# Minibinder variants against a predicted transcriptional regulator

The target was a predicted transcriptional regulator from *Chitinophaga terrae*, possibly a single domain of it.

Target sequence: MVLRPTNGELEILQVLWQYGPSTVRFINDKLNEAKQVVYTSTLKLMQLMAEKGMLEKDESGMKHIYTACLDETATKSYLLNCFVNTTFNGSAGKLILQLLADKNTAKEELEMVKDMLGKLDGFK

Starting binder sequence: SEDDEDRRRYRRLMRRFRRRRRRNSNYPLEYAILEHLLIRLWEYFSERGESRDAVILIERLVRKIARR

All structures and binding effects described here were computed, and none was measured.

## 1. Binder position 29

The first substitution was leucine 29 to isoleucine, in helix 2, where the leucine lay against target Leu10 and Leu79. With isoleucine included, the binder was predicted to outbind the starting sequence, and it became the parent. Ile29 kept target Leu10 and traded Leu79 for Thr6 and Asn7. Its branch, closer to the backbone, may have suited this shifted contact.

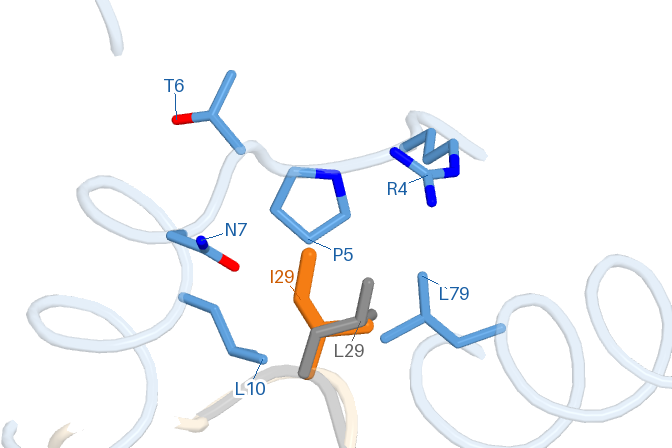
Leucine 29 to isoleucine near target Thr6, Asn7, Leu10 and Leu79, with the old side chain gray, the new one orange and target residues blue. The close-ups each come from a single predicted structure, whose polar contacts are dashed; the discussion ignores those that don't recur across predictions.

## 2. Binder positions 35 and 37

Glutamate 35 to isoleucine was paired with leucine 37 to threonine in helix 2. Glu35 had formed a salt bridge with target Lys76, near the like-charged Glu72, while Leu37 touched target Leu80, Leu95, Ile96 and Phe123. The pair yielded a binder predicted to grip far less firmly than the parent sequence, and was dropped. No reliable bound structure emerged. Losing the charge pair, putting a small polar residue in a hydrophobic patch, or both could have been responsible.

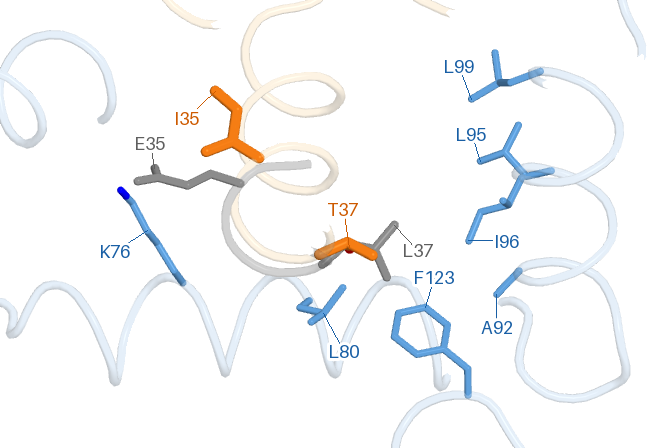
Glutamate 35 to isoleucine and leucine 37 to threonine, with target Lys76, Leu80, Leu95, Ile96 and Phe123.

## 3. Binder position 64

The substitution was lysine 64 to tyrosine, in helix 3. The lysine had rested on target Leu100, formed a salt bridge with Asp102 and hydrogen-bonded to Thr105. Built from the parent sequence, this variant was much the weaker binder in the prediction and was discarded. Its placement was uncertain, but a rigid, neutral ring probably could not replace a flexible chain with a positive tip.

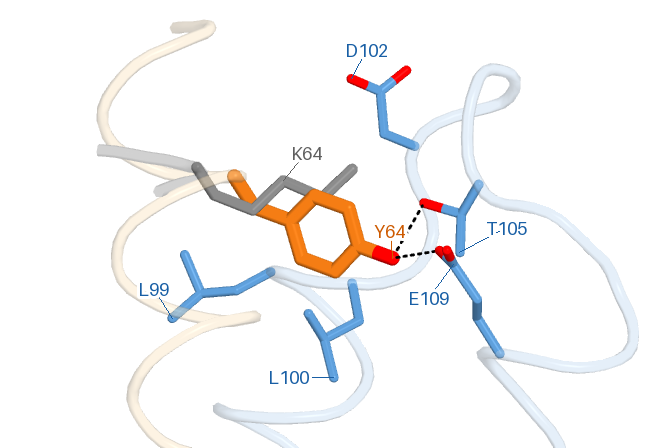
Lysine 64 to tyrosine beside target Leu100, Asp102 and Thr105.

## 4. Binder positions 33 and 41

Helix 2 received isoleucine 33 to histidine and leucine 41 to phenylalanine. Ile33 had contacted target Leu79, Leu80 and Phe83, and Leu41 target Ile96, Leu120 and Phe123. Given these substitutions, predicted binding dropped sharply, so the parent sequence stood. The variant could not be placed with confidence. Histidine may have been too polar for its site, or phenylalanine too bulky.

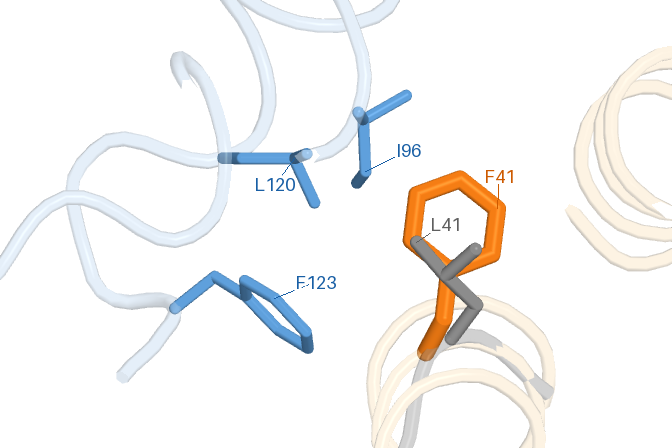
Leucine 41 to phenylalanine, overlaid on the parent's pose, with target Ile96, Leu120 and Phe123.

## 5. Binder positions 21 and 57

This variant combined arginine 21 to lysine in helix 1 with leucine 57 to asparagine in helix 3. Arg21 had sat near the like-charged target Lys76, and Leu57 against target Met116. With both included, the binder was expected to fall far short of the parent sequence, and neither was kept. The bound arrangement was unresolved. Since lysine preserved the charge, the likelier cause was asparagine, a polar residue and poor helix former, at a hydrophobic contact.

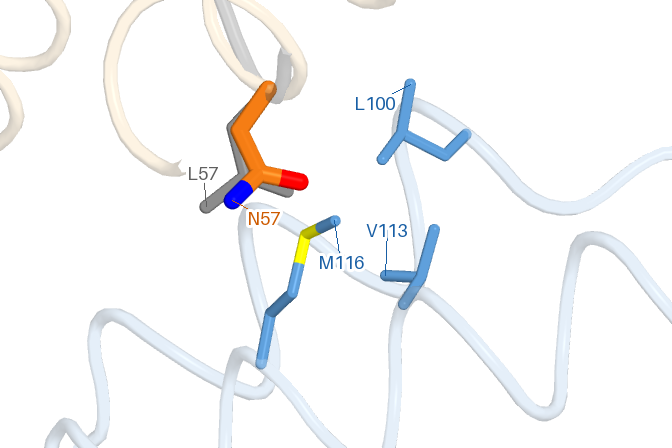
Leucine 57 to asparagine, overlaid on the parent's pose, with target Leu100, Val113 and Met116.

## 6. Binder position 40

The substitution was arginine 40 to histidine, in helix 2. The arginine had hydrogen-bonded to target Ser77, Asn81 and the Lys124 backbone, and leaned on Leu80 and Phe123. Histidine yielded a binder modelled to grip less firmly than the parent sequence, and was set aside. No dependable pose was found. The short, stiff side chain may have been unable to reach the same polar partners.

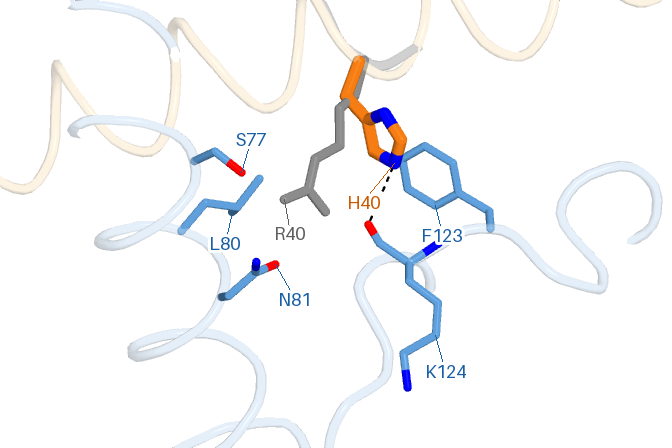
Arginine 40 to histidine near target Ser77, Leu80, Asn81, Phe123 and Lys124.

## 7. Binder positions 28, 33 and 34

Proline 28 to tryptophan, isoleucine 33 to serine and leucine 34 to isoleucine were made together in helix 2. Pro28 had touched target Asn7 and Glu11, Ile33 target Leu79, Leu80 and Phe83, and Leu34 target Leu99. This variant of the parent sequence was predicted to be by far the weaker binder and was abandoned. Its position on the target was unclear. Tryptophan may have crowded the interface, and serine, like histidine earlier, put a polar group at hydrophobic position 33.

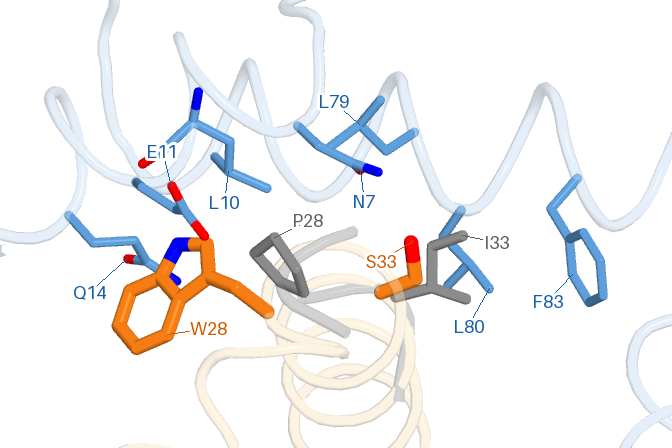
Proline 28 to tryptophan and isoleucine 33 to serine, overlaid on the parent's pose, with target Asn7, Glu11, Leu79, Leu80 and Phe83.

## 8. Binder positions 53 and 60

Helix 3 received aspartate 53 to glutamate and arginine 60 to asparagine. Asp53 had formed a salt bridge with target Lys119. Arg60 had formed one with target Glu109 while lying along that residue and Met112. Given this pair, computed binding fell steeply, and the parent sequence was retained. No trustworthy complex was obtained. Asparagine may have offered too little nonpolar surface, though the longer acid at 53 could also have disturbed the fit.

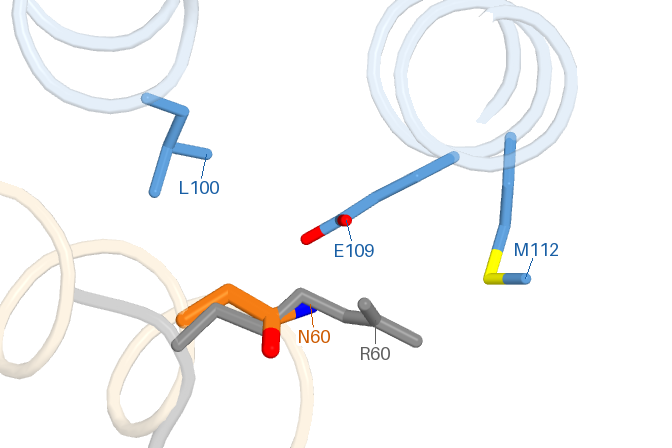
Arginine 60 to asparagine beside target Leu100, Glu109 and Met112.

## 9. Binder positions 28, 56 and 60

The substitutions were proline 28 to alanine, isoleucine 56 to lysine and arginine 60 to leucine. Pro28 had met target Asn7 and Glu11, Ile56 target Met116, and Arg60 target Glu109 and Met112. With all three included, the binder was predicted to outbind the parent sequence, and it took over that role.

Ala28 touched target Asn7 and Leu10, and the backbone at binder positions 26, 28 and 29 now hydrogen-bonded to Asn7. Unlike proline, alanine has a backbone NH to donate, which may have helped. Lys56 still touched target Met116, Leu60 lay against target Leu100 and Glu109, and binder Arg63 took up the salt bridge to Glu109. No single substitution could be credited.

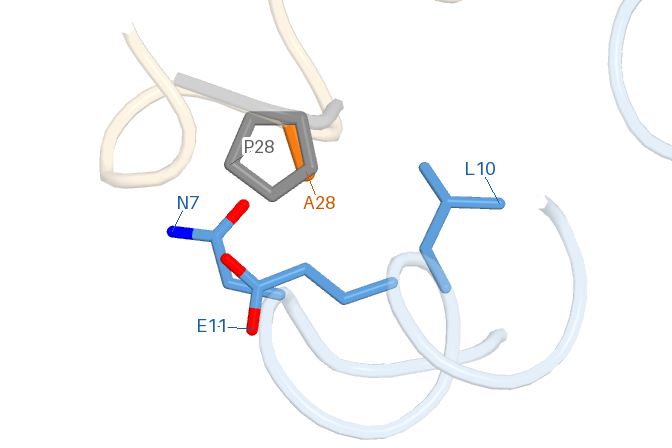
Proline 28 to alanine beside target Asn7, Leu10 and Glu11.

## 10. Binder position 68

The substitution was arginine 68 to glutamine, at the C-terminus, where the arginine had no consistent target contact. It yielded a binder expected to grip about as firmly as the parent sequence, which stayed in place. Glutamine found no steady partner either, probably explaining the lack of effect.

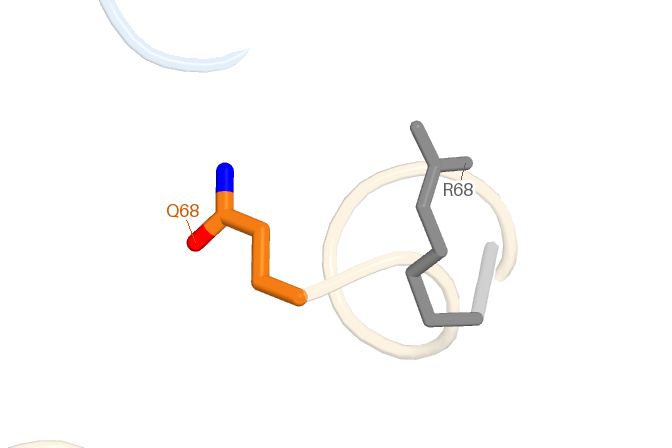
Arginine 68 to glutamine, with the old binder overlaid on the new pose and no target residue near enough to show.

## 11. Binder positions 26 and 44

Asparagine 26 to glycine, in the loop before helix 2, accompanied tyrosine 44 to alanine within that helix. The Asn26 backbone had hydrogen-bonded to target Asn7, and Tyr44 had covered target Leu120 and Phe123. Built from the parent sequence, this variant was the stronger predicted binder and became the new parent.

Gly26 only grazed target Asn7 and Glu11, and Ala44 kept Leu120. Binder Arg48 settled against target Lys119, while Arg63 lost its bridge to target Glu109. The contacts did not readily explain the gain, though a more flexible loop or less bulk at 44 may have eased the fit.

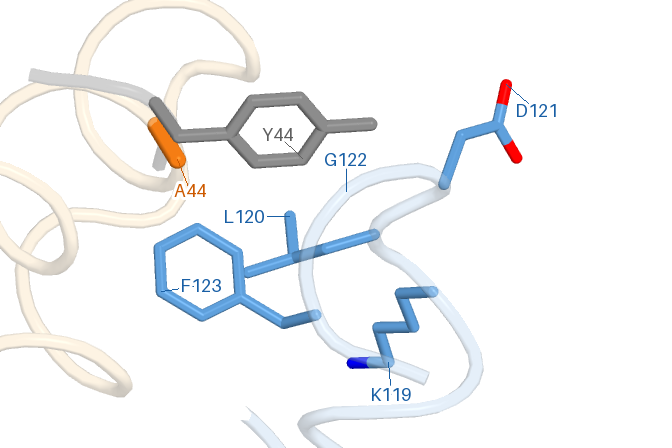
Tyrosine 44 to alanine near target Lys119, Leu120 and Phe123.

## 12. Binder position 36

The substitution was histidine 36 to isoleucine, in helix 2, where the ring had contacted target Lys76, Ser77 and Leu80. Given isoleucine, predicted binding rose, and the variant became the parent sequence. Ile36 lay against target Lys76 and Leu80, while binder Arg40 lost touch with target Phe123. An aliphatic side chain probably matched the leucine and the lysine's hydrocarbon stem better than a polar ring did.

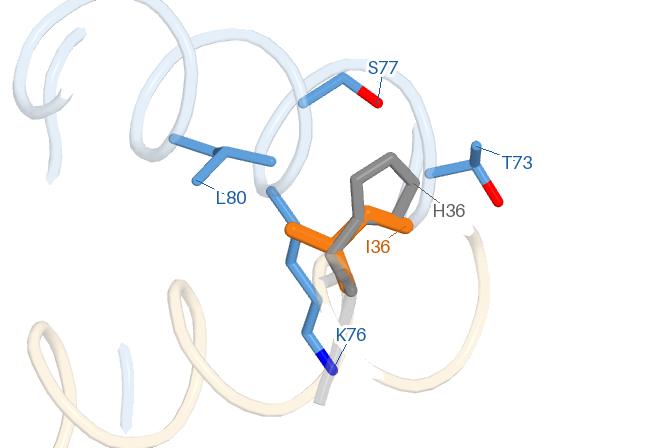
Histidine 36 to isoleucine among target Thr73, Lys76, Ser77 and Leu80.

## 13. Binder positions 40, 44 and 67

This variant carried arginine 40 to methionine, alanine 44 to phenylalanine and arginine 67 to serine. Arg40 had hydrogen-bonded to target Ser77 and Asn81 and touched Leu80. Ala44 had met target Leu120, and Arg67, in helix 3, had formed a salt bridge with target Asp102. With these included, the binder was predicted to underperform the parent sequence badly, and none was kept.

Met40 touched target Phe123, Phe44 touched target Lys119 and Leu120, and Ser67 had no steady partner. Binder Leu41, Phe45 and Leu57 gained contacts, but Arg48 lost target Lys119 and Leu61 lost target Ile96. The added packing apparently did not repay the lost polar bonds, and the ring at 44 may have displaced Arg48.

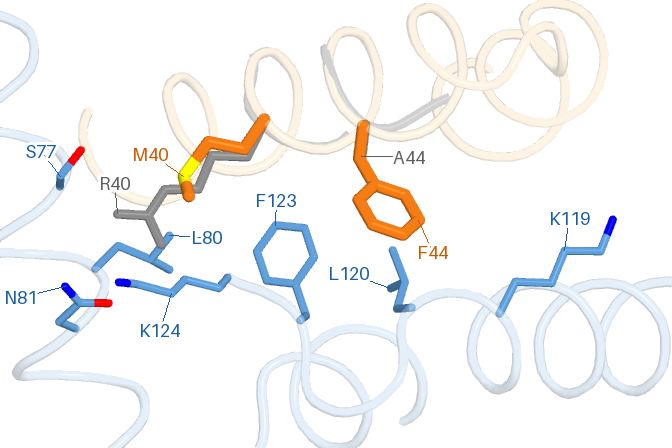
Arginine 40 to methionine and alanine 44 to phenylalanine, with target Ser77, Asn81, Lys119, Leu120 and Phe123.

## 14. Binder positions 36, 45 and 61

The substitutions were isoleucine 36 to valine, phenylalanine 45 to tyrosine and leucine 61 to phenylalanine. Ile36 had touched target Lys76 and Leu80, Phe45 target Met116 and Leu120, and Leu61 target Ile96, Leu99 and Leu100. Together they yielded a binder computed to grip much less firmly than the parent sequence, which was retained.

Val36 and Tyr45 kept the same partners, Tyr45 added a hydrogen bond to the target's Met116 backbone, and binder Leu57 met that methionine too. Phe61 lost target Ile96. A poorly fitting ring at 61 or thinner packing at 36 was plausible, but the contacts hardly accounted for so large a drop.

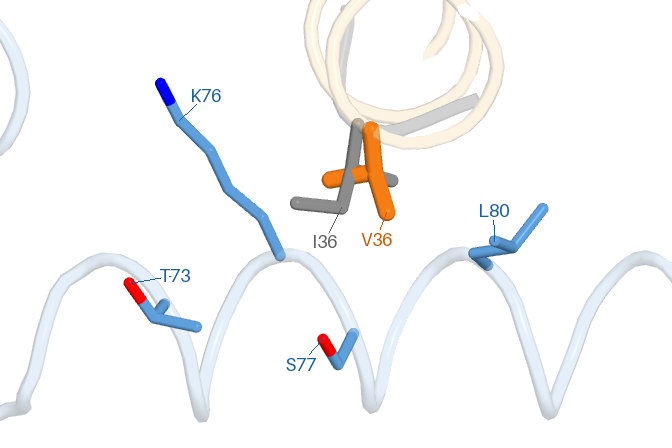
Isoleucine 36 to valine among target Thr73, Lys76, Ser77 and Leu80.

## 15. Binder positions 18, 30 and 40

Arginine 18 to tyrosine in helix 1 was combined with glutamate 30 to tyrosine and arginine 40 to glutamine in helix 2. Arg18 had no steady target contact, Glu30 just brushed target Asn7, and Arg40 engaged target Ser77, Asn81 and Leu80. This variant was a stronger predicted binder than the parent sequence and replaced it.

Neither tyrosine held a target contact. Gln40 kept only the hydrogen bond to target Ser77, and binder Glu35 added packing against target Lys76. Flexible, polar glutamine may have served Ser77 as histidine and methionine could not, but the source of the gain remained unclear.

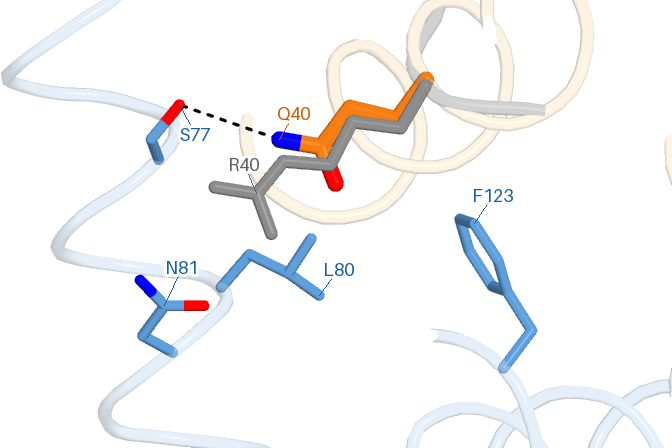
Arginine 40 to glutamine near target Ser77, Leu80, Asn81 and Phe123.

## 16. Binder positions 4, 23 and 25

The substitutions were aspartate 4 to glutamate and arginine 23 to lysine in helix 1, and serine 25 to proline in the following loop. Only Ser25 had approached the target, skimming Glu11, Ala34 and Lys35. Given these substitutions, predicted binding stayed about level, and the parent sequence was kept. Pro25 rested on target Ala34 and Lys35, a contact probably too peripheral to matter, while Glu4 and Lys23 had no lasting partners.

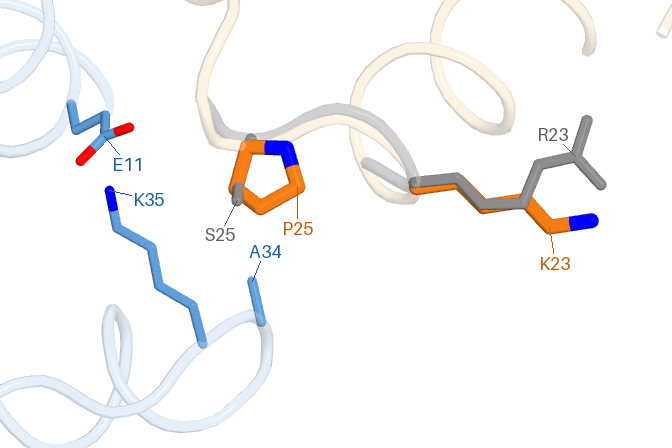
Serine 25 to proline and arginine 23 to lysine, with target Glu11, Ala34 and Lys35.

## The best design and what the target favored

Variant 15 was the best overall, carrying the substitutions from variants 1, 9, 11 and 12 along with its own. It was predicted to bind far better than the starting sequence, with a confidently modelled interface.

Final binder sequence: SEDDEDRRRYRRLMRRFYRRRRRNSGYAIYYAILEILLIQLWEAFSERGESRDAVKLIELLVRKIARR

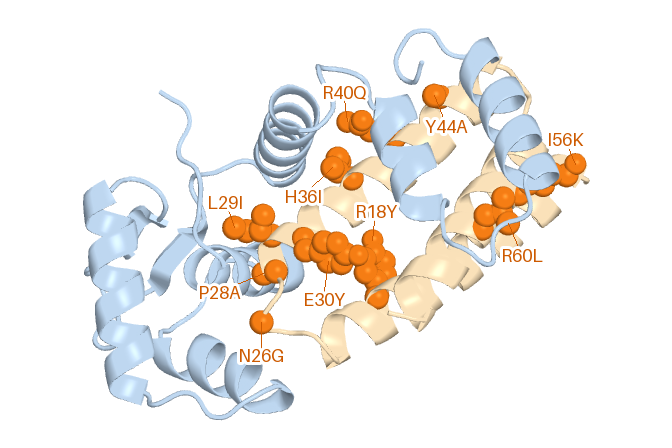
The final complex, with the target pale blue, the binder pale orange and side chains that differ from the start as orange spheres.

The predictions favored a hydrophobic face built from binder helices 2 and 3. Ile33, Leu34, Ile36, Leu37 and Leu41 covered target Leu79, Leu80, Phe83, Leu95, Ile96, Leu99 and Phe123. Phe45, Leu57 and Leu61 extended that face over target Leu100, Val113, Met116 and Leu120. Single substitutions supported isoleucine at 29 and 36. Combined ones were consistent with small residues at 28 and 44, a free backbone NH at 28 near target Asn7, and leucine at 60.

Around this face, the predictions favored complementary polar groups, most clearly binder Lys64 against target Asp102 and Thr105. The best design also paired binder Glu35 with target Lys76, Asp53 with target Lys119 and Arg67 with target Asp102. Position 40 appeared to need a flexible hydrogen-bond donor, glutamine or arginine, for target Ser77.

Tyrosine at 64 and histidine at 40 each weakened predicted binding alone. On the less certain evidence of combined substitutions, the predictions also favored avoiding polar residues at 33, 37 and 57, asparagine at 60, and large rings at 28, 41, 44 and 61.